# Nanobody substitutions against a DinB family protein

A glutamine, able to both donate and accept hydrogen bonds, sits among the helical residues of the binding site on this DinB family protein from Bacillaceae. The binder is a 123-residue nanobody, numbered sequentially along its chain. All structures here, and every gain, loss or tie, are estimated by computation rather than measured.

Target sequence: MTYSPFAFARSANMQILAAAKETQVDTIPDGFNNSLRWNAGHVLVIAESVLRHSDHYEQVIPSHYETFFHKGTSPADWTDEPPTVEEIAELSSKQLASAKNLFENHADAPIAKAFELRGEAFSTVPDLISFLSFHEGLHCNTMRMQYKKTKA

Starting nanobody: QVQLVESGGGLVQAGGSLRLSCAASGSISSAYDAGWYRQAPGKERELVAAIFVNGYTDYADSVKGRFTISRDNAKNTVYLQMNSLKPEDTAVYYCNFWWIDLDSPPLDFDSYWGKGTPVTVSS

Co-folded model of the target and the binder:
């Protein structure tokens, strides 16, 4: 059994989402531009985008999630019903399983197109997972702060 | 008051099955992750199976395909179905519930352990 930093951070994010009351999930606290639901969906969209740089990654996140959760979106601008917390949790689990399969069975497979960010290239499956561990951790802290600010 | 009530252990012949249960009460909620650990005499405690709040499950290599972890959120109970038991599965089995520590440091978890339920698999 292996706990990776990616899976660890995803679990923490989903625990926060599961503990949140319905009144907290879409609240945008002072000092923030988004919400618990947005951050939970955002990590799915970003992980999907990064992992699909490997041809061996089995995609699981519907493309319409980008409309709600892509960089630059906000719950304040949503015009349609967002994905439910239950659906986000289900897809979160499926994405973890797909990412684990990629890492365990295809870690050495070449990346067809490197993921590049601020001049750094992430050219291997372990590089992609390492970046996602960092990204999930940033959003874990954001969700912790939002949860605390909306609790009372 | 947090309480964990484990049941379902005992003596079974090799090839048999057991179903462990662990019911949680008090401040433990369905937002916690849960798992089963085991410790054989003279050995370190090892993780057997985990189930995350989002439904993700993971297993020790030694039990994959034979054990299944599940949970019933309405009963706040986690289960371990153990099939095709082997003598090397003999251990005290502990349920564990954990929640991320919202204070620093972020790597700690609030965690609660059962008292353990012995499982003996005879050859």
């Amino acid at each position: 059994m292996t706990y990776s930093p990616f899976a660890f951070a995803r679990s923490a994010n989903m625990q926060i989402l599961a503990a949140a009351k319905e009144t907290q999930v879409d609240t945008i606290p002072d000092g923030f531009n988004n919400s618990l639901r947005w951050n939970a969906g955002h990590v799915l969209v970003i992980a999907e985008s990064v992992l699909r740089h490997s041809d061996h990654y089995e995609q699981v996140i519907p493309s319409h999630y980008e409309t709600f959760f892509h960089k630059g979106t906000s719950p304040a601008d949503w015009t349609d019903e967002p994905p439910t917390v239950e659906e986000i949790a289900e897809l979160s689990s499926k994405q973890l399983a797909s990412a684990k399969n990629l890492f365990e069975n295809h870690a050495d497979a070449p990346i067809a197109k490197a993921f590049e960010l601020r001049g750094e290239a992430f050219s291997t499956v372990p590089d992609l997972i390492s970046f996602l561990s960092f990204h999930e951790g940033l959003h874990c802290n954001t969700m912790r702060m939002q949860y605390k600010k909306t609790k009372a | 008051q947090v309480q964990l009530v484990e049941s379902g252990g005992g003596l079974v012949q090799a090839g048999g099955s057991l179903r462990l249960s662990c019911a949680a009460s008090g401040s433990i909620s369905s937002a916690y992750d849960a798992g089963w650990y085991r410790q054989a005499p003279g050995k370190e405690r090892e993780l057997v199976a985990a189930i995350f709040v989002n439904g993700y499950t993971d297993y020790a290599d030694s039990v994959k395909g034979r054990f299944t972890i599940s949970r019933d959120n309405a009963k706040n109970t986690v289960y371990l179905q153990m099939n095709s038991l082997k003598p090397e599965d003999t251990a005290v089995y502990y349920c564990n519930f954990w929640w991320i520590d919202l204070d620093s440091p972020p790597l700690d978890f609030d965690s609660y352990w059962g008292k353990g339920t012995p499982v003996t698999v005879s050859s």

In the starting model, the glutamine, target Q15, hydrogen-bonds to binder D33 in CDR1 and to the CDR3 backbone. CDR2 lies against target M14, S93 and L96, while CDR3 also reaches target F8, R144 and K148. A script chooses each step's substitutions and applies them to the working design, the best so far.

## Step 1: S29P/P105L/L107G

In the model, S29->P/P105->L/L107->G renders the binder stickier toward the target. In CDR3, L105 packs against target R144, which the proline did not. G107 gives up the leucine's contact with target F8, but binder W98 now meets that ring. Position 29 in CDR1 makes no stable contact either way. The gain may reflect a resettled CDR3, and all three substitutions carry forward.

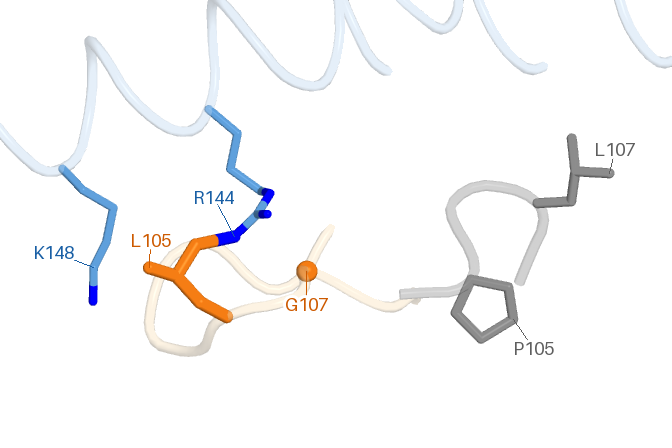
P105->L/L107->G near target R144 and K148, with the old binder overlaid on the new pose, old side chains gray, new ones orange and target residues blue. Each close-up shows one of several predicted models, with close polar atoms joined by dashes; the text counts only contacts that most of the models share.

## Step 2: Y56L/D58E/L102I/F109Y

After Y56->L/D58->E/L102->I/F109->Y, the binder is predicted to show a large loss in affinity. In the working design, Y56 and D58 of CDR2 engage the target helix from S93 to K100, while L102 and F109 of CDR3 rest on target Y147 and F8. The variant yields no reliable pose, so the damage cannot be localized, and it is discarded.

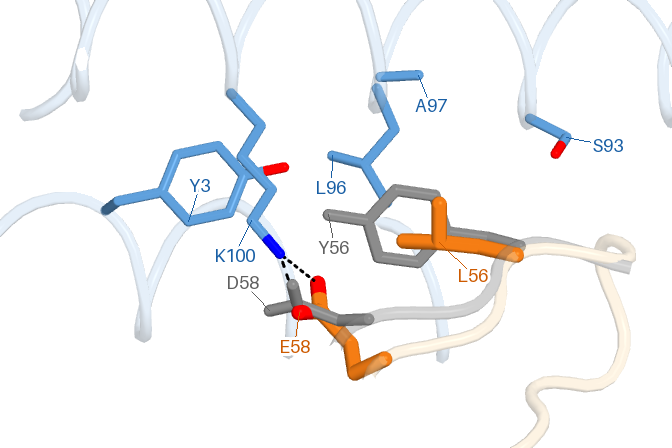
Y56->L/D58->E with target Y3, S93, L96, A97 and K100.

## Step 3: D103E/D108G

When D103->E/D108->G is applied, modelled binding should strengthen. In CDR3, E103 keeps the aspartate's salt bridge to target K151 and backbone hydrogen bond to K148. Position 108 has no lasting contact before or after, and binder L102 gains packing on target I16. A longer acid or a more flexible loop may help, but the two are not tested apart. Both are kept.

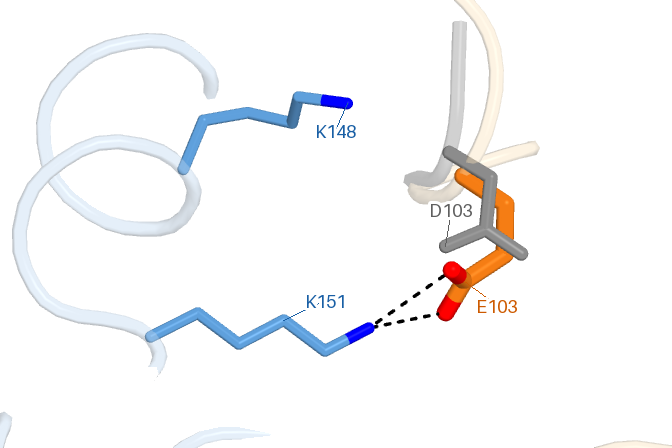
D103->E with target K148 and K151.

## Step 4: Y32L/I100N/L105D

Y32->L/I100->N/L105->D makes the binder far less sticky in the prediction, and is rejected. Beforehand, binder Y32 only grazes target Q15, I100 packs on target I16 and R144, and L105 lies on target K148. No dependable pose emerges afterward. A polar asparagine may suit the nonpolar contact at position 100 poorly, though it is not tested alone.

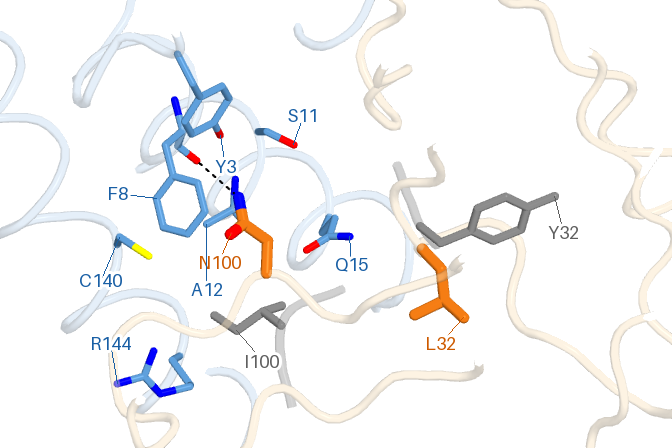
I100->N/Y32->L with target Y3, F8, S11, A12, Q15, C140 and R144.

## Step 5: I100V/P106S/D110E

After I100->V/P106->S/D110->E, predicted affinity is about level with that of the working design. V100 preserves the backbone hydrogen bond to target Q15 and the packing on I16 and R144, and adds A12. S106 loses a marginal contact with target R144, and position 110 stays off the interface. Binder N54 trades its hydrogen bond to target S92 for bonds to S93 and the A89 backbone. The working design is unchanged.

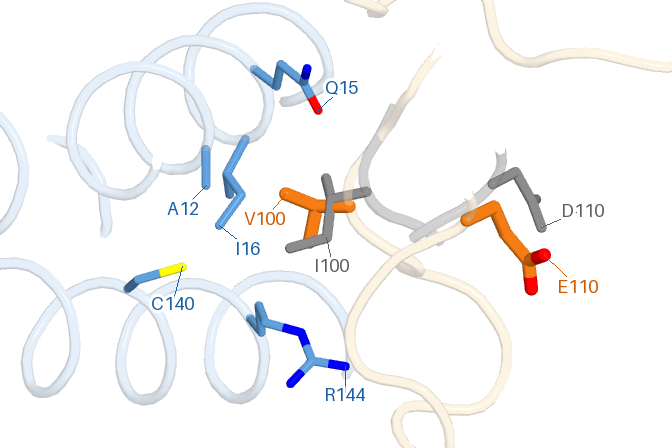
I100->V/D110->E with target A12, Q15, I16, C140 and R144.

## Step 6: F52L/T57A/I100V/S111T

With F52->L/T57->A/I100->V/S111->T, the computed interaction strengthens. In CDR2, L52 packs on target M14, whereas the phenylalanine lay on A7, S11 and L96. V100 fits against target A12, Q15, I16 and R144, and binder N54 switches partners as before. Positions 57 and 111 form no persistent contacts. Since the valine and the N54 switch also appear in the neutral step 5, the pairing of leucine with methionine is a plausible, unproven source of the gain. All four substitutions carry forward.

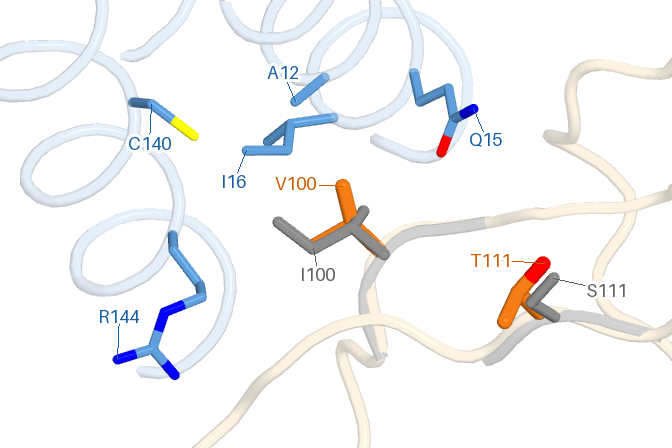
I100->V/S111->T with target A12, Q15, I16, C140 and R144.

## Step 7: Y32S/L52R/Y56L

In the model, Y32->S/L52->R/Y56->L leaves the binder much less sticky. R52 hydrogen-bonds to target S11 and touches L96 but leaves M14. L56 keeps target S93 and loses A97, while position 32 still only brushes target Q15. The new hydrogen bond probably fails to repay the lost nonpolar packing, and the set is dropped.

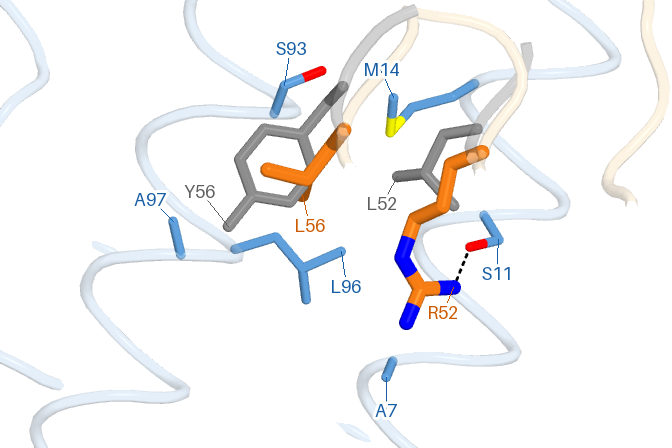
L52->R/Y56->L with target A7, S11, M14, S93, L96 and A97.

## Step 8: Y59N/V100T/F109Y

After Y59->N/V100->T/F109->Y, expected affinity falls sharply. T100 keeps the backbone bond to target Q15 and hydrogen-bonds to R144, but loses the valine's packing. Y109 stays on target F8, and N59 loses a faint contact with target K100. Threonine is close to valine in shape, so this result and step 4 suggest that position 100 needs a nonpolar side chain. None of the three is kept.

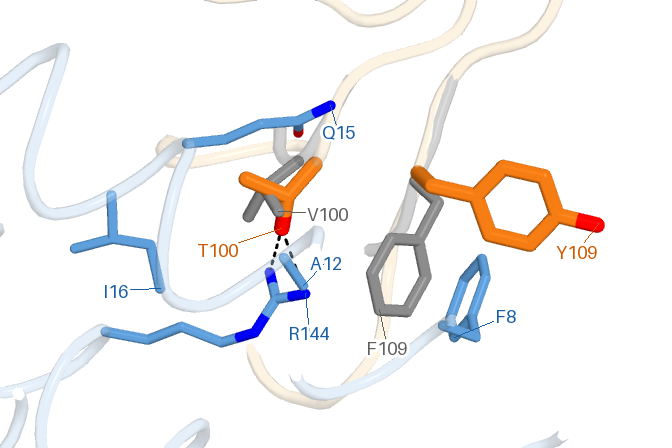
V100->T/F109->Y with target F8, A12, Q15, I16 and R144.

## Step 9: L105D/P106S/D110E

When L105->D/P106->S/D110->E is applied, predicted binding strengthens. D105 turns the leucine's packing on target K148 into a salt bridge, although binder E103 loses its backbone bond to that lysine. S106 and E110 make no stable contact and were part of the neutral step 5, which points to the charge pair as the likely cause. The same aspartate in step 4 may have been outweighed by its companions. This variant becomes the working design.

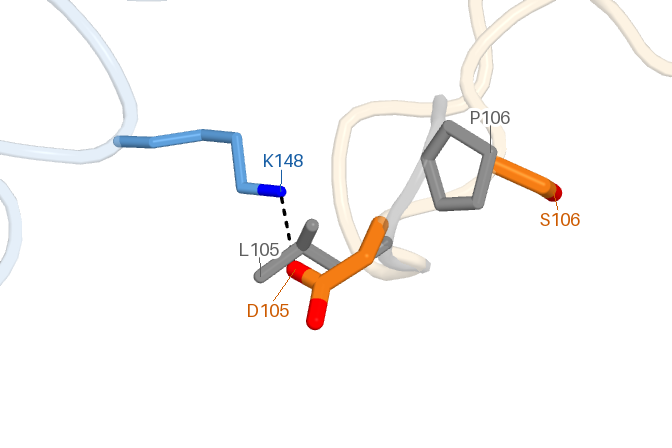
L105->D/P106->S with target K148.

## Step 10: Y32L/F109L

Y32->L/F109->L renders the modelled binder less sticky, and is not retained. Position 32 remains at the fringe of target Q15, and L109 still packs on target F8. The contacts do not explain the loss, though a leucine may cover the target's ring less well than another aromatic ring does.

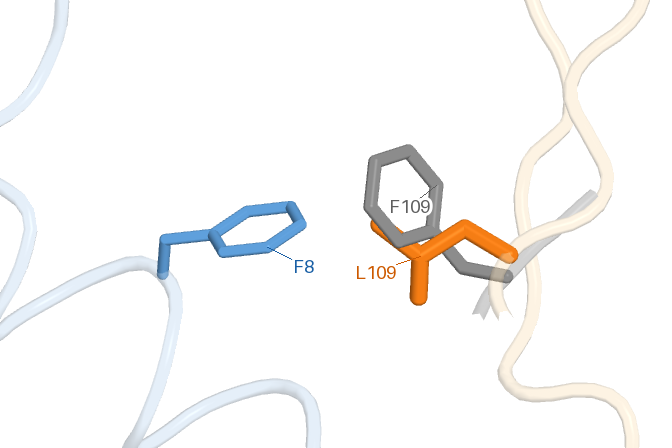
F109->L with target F8.

## Step 11: A31G/D58Y/W99Y

After A31->G/D58->Y/W99->Y, the binder shows a large predicted loss in affinity. Without its methyl group, position 31 in CDR1 no longer packs on target Q15 and A19. Y58 forfeits both the salt bridge and the packing with target K100, while position 99 stays marginal to target Q15. Either loss could account for the decline, and the variant is set aside.

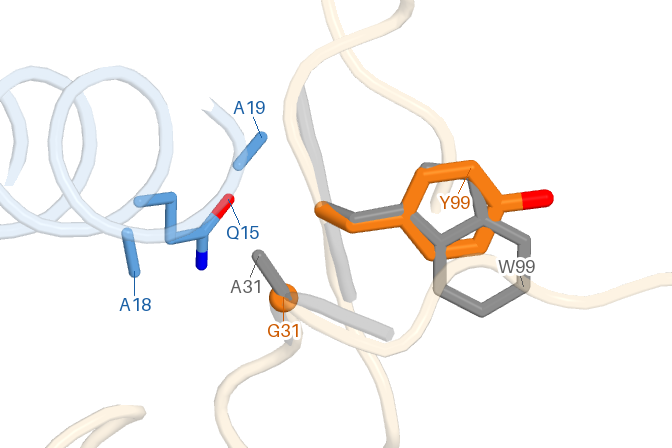
A31->G/W99->Y with target Q15, A18 and A19.

## Step 12: L52F/D105L/S106T/G108D

Under L52->F/D105->L/S106->T/G108->D, computed binding weakens. F52 keeps target M14 and adds S11 and L96. L105 packs on target R144 and K148 at the expense of the salt bridge, and binder S104 loses its backbone bond to K148 as E103 regains one. T106 has no firm contact, and D108 just reaches target R144. Broader packing apparently does not replace the charge pair, although the other changes may contribute. The working design stands.

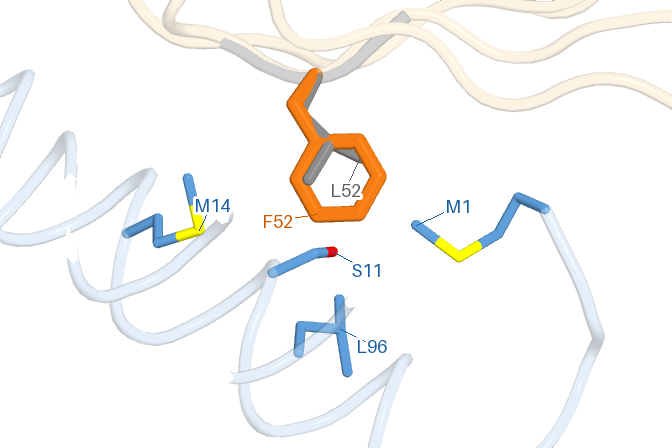
L52->F with target M1, S11, M14 and L96.

## Step 13: L102A/E103A/S104E

In the prediction, L102->A/E103->A/S104->E makes the binder far less sticky. A102 still meets target Y147, with a smaller side chain, but A103 cannot form the salt bridge to target K151. The backbone bond from position 104 moves from target K148 to R144, and the new glutamate forms no salt bridge. An acid's exact placement therefore seems to matter. The set is rejected.

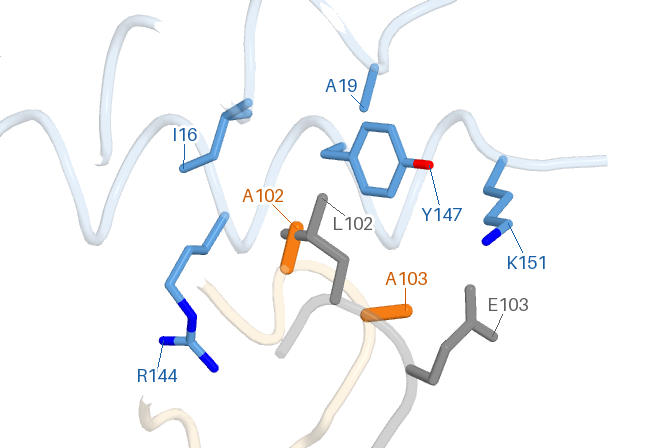
L102->A/E103->A with target I16, A19, R144, Y147 and K151.

## Step 14: D33I/G108Q

After D33->I/G108->Q, modelled affinity drops steeply. I33 cannot make the aspartate's hydrogen bond to target Q15, and binder W98 also loses its backbone bond and packing there. A new backbone bond from binder A31 apparently does not compensate. Q108 stays off the interface, so disruption around the target glutamine is the likelier cause. Neither substitution is kept.

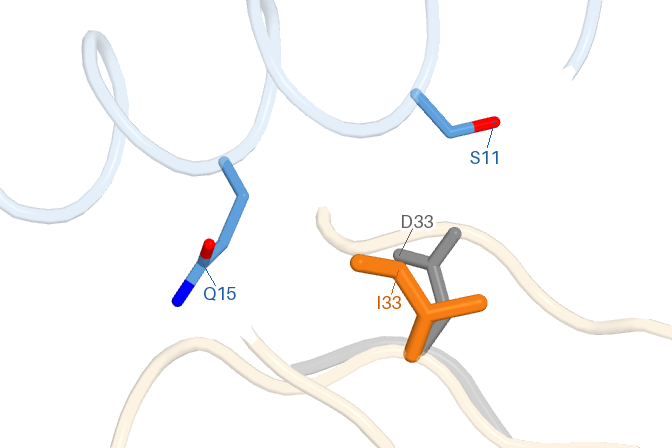
D33->I with target S11 and Q15.

## Step 15: L52G/W98F/W99Y

When L52->G/W98->F/W99->Y is applied, predicted binding weakens greatly. G52 has no side chain to cover target M14. F98 keeps target F8 and the backbone bond to Q15, but loses the larger tryptophan's packing on S11, A12 and Q15. Position 99 remains peripheral. Lost packing in both CDR2 and CDR3 probably explains the result, and the variant is discarded.

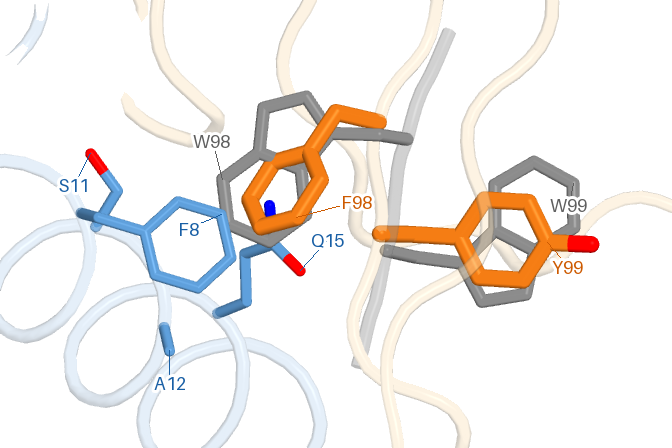
W98->F/W99->Y with target F8, S11, A12 and Q15.

## The resulting design and its interface

The best design is that of step 9, which builds on steps 1, 3 and 6. It has a confidently modelled interface and is predicted to bind far better than the starting nanobody.

Final nanobody: QVQLVESGGGLVQAGGSLRLSCAASGSIPSAYDAGWYRQAPGKERELVAAILVNGYADYADSVKGRFTISRDNAKNTVYLQMNSLKPEDTAVYYCNFWWVDLESDSGGFETYWGKGTPVTVSS

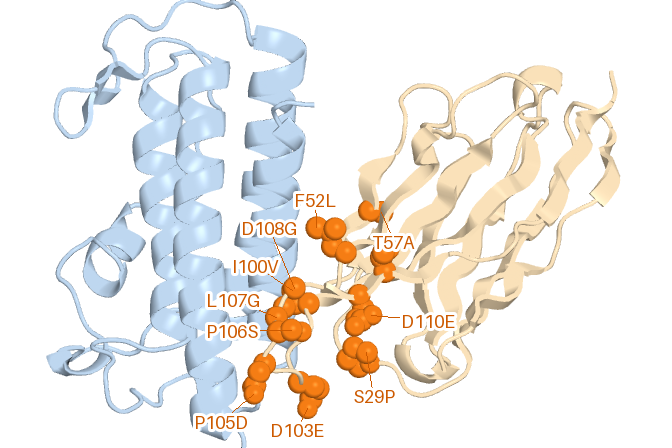
The final complex, with the target pale blue, the binder pale orange and side chains that differ from the start as orange spheres.

Because every step changes several residues, preferences at single positions are inferences. The predictions favor surrounding target Q15 with a hydrogen-bonding side chain at binder position 33, backbone bonds from 98 and 100, and packing from A31 and V53. Nearby, they favor tryptophan at 98 across target F8, S11 and A12, phenylalanine at 109 on F8, valine or isoleucine at 100 against I16, and leucine at 52 on M14. Binder N54 and Y56 hold the region around target S93, and binder L102 covers target Y147.

The target's lysines appear to want acids, with binder D58, E103 and D105 paired to target K100, K151 and K148, respectively. The predictions disfavor designs that remove these charges, put polar side chains at 52 or 100, shrink 31, 52 or 98, or make 33 nonpolar.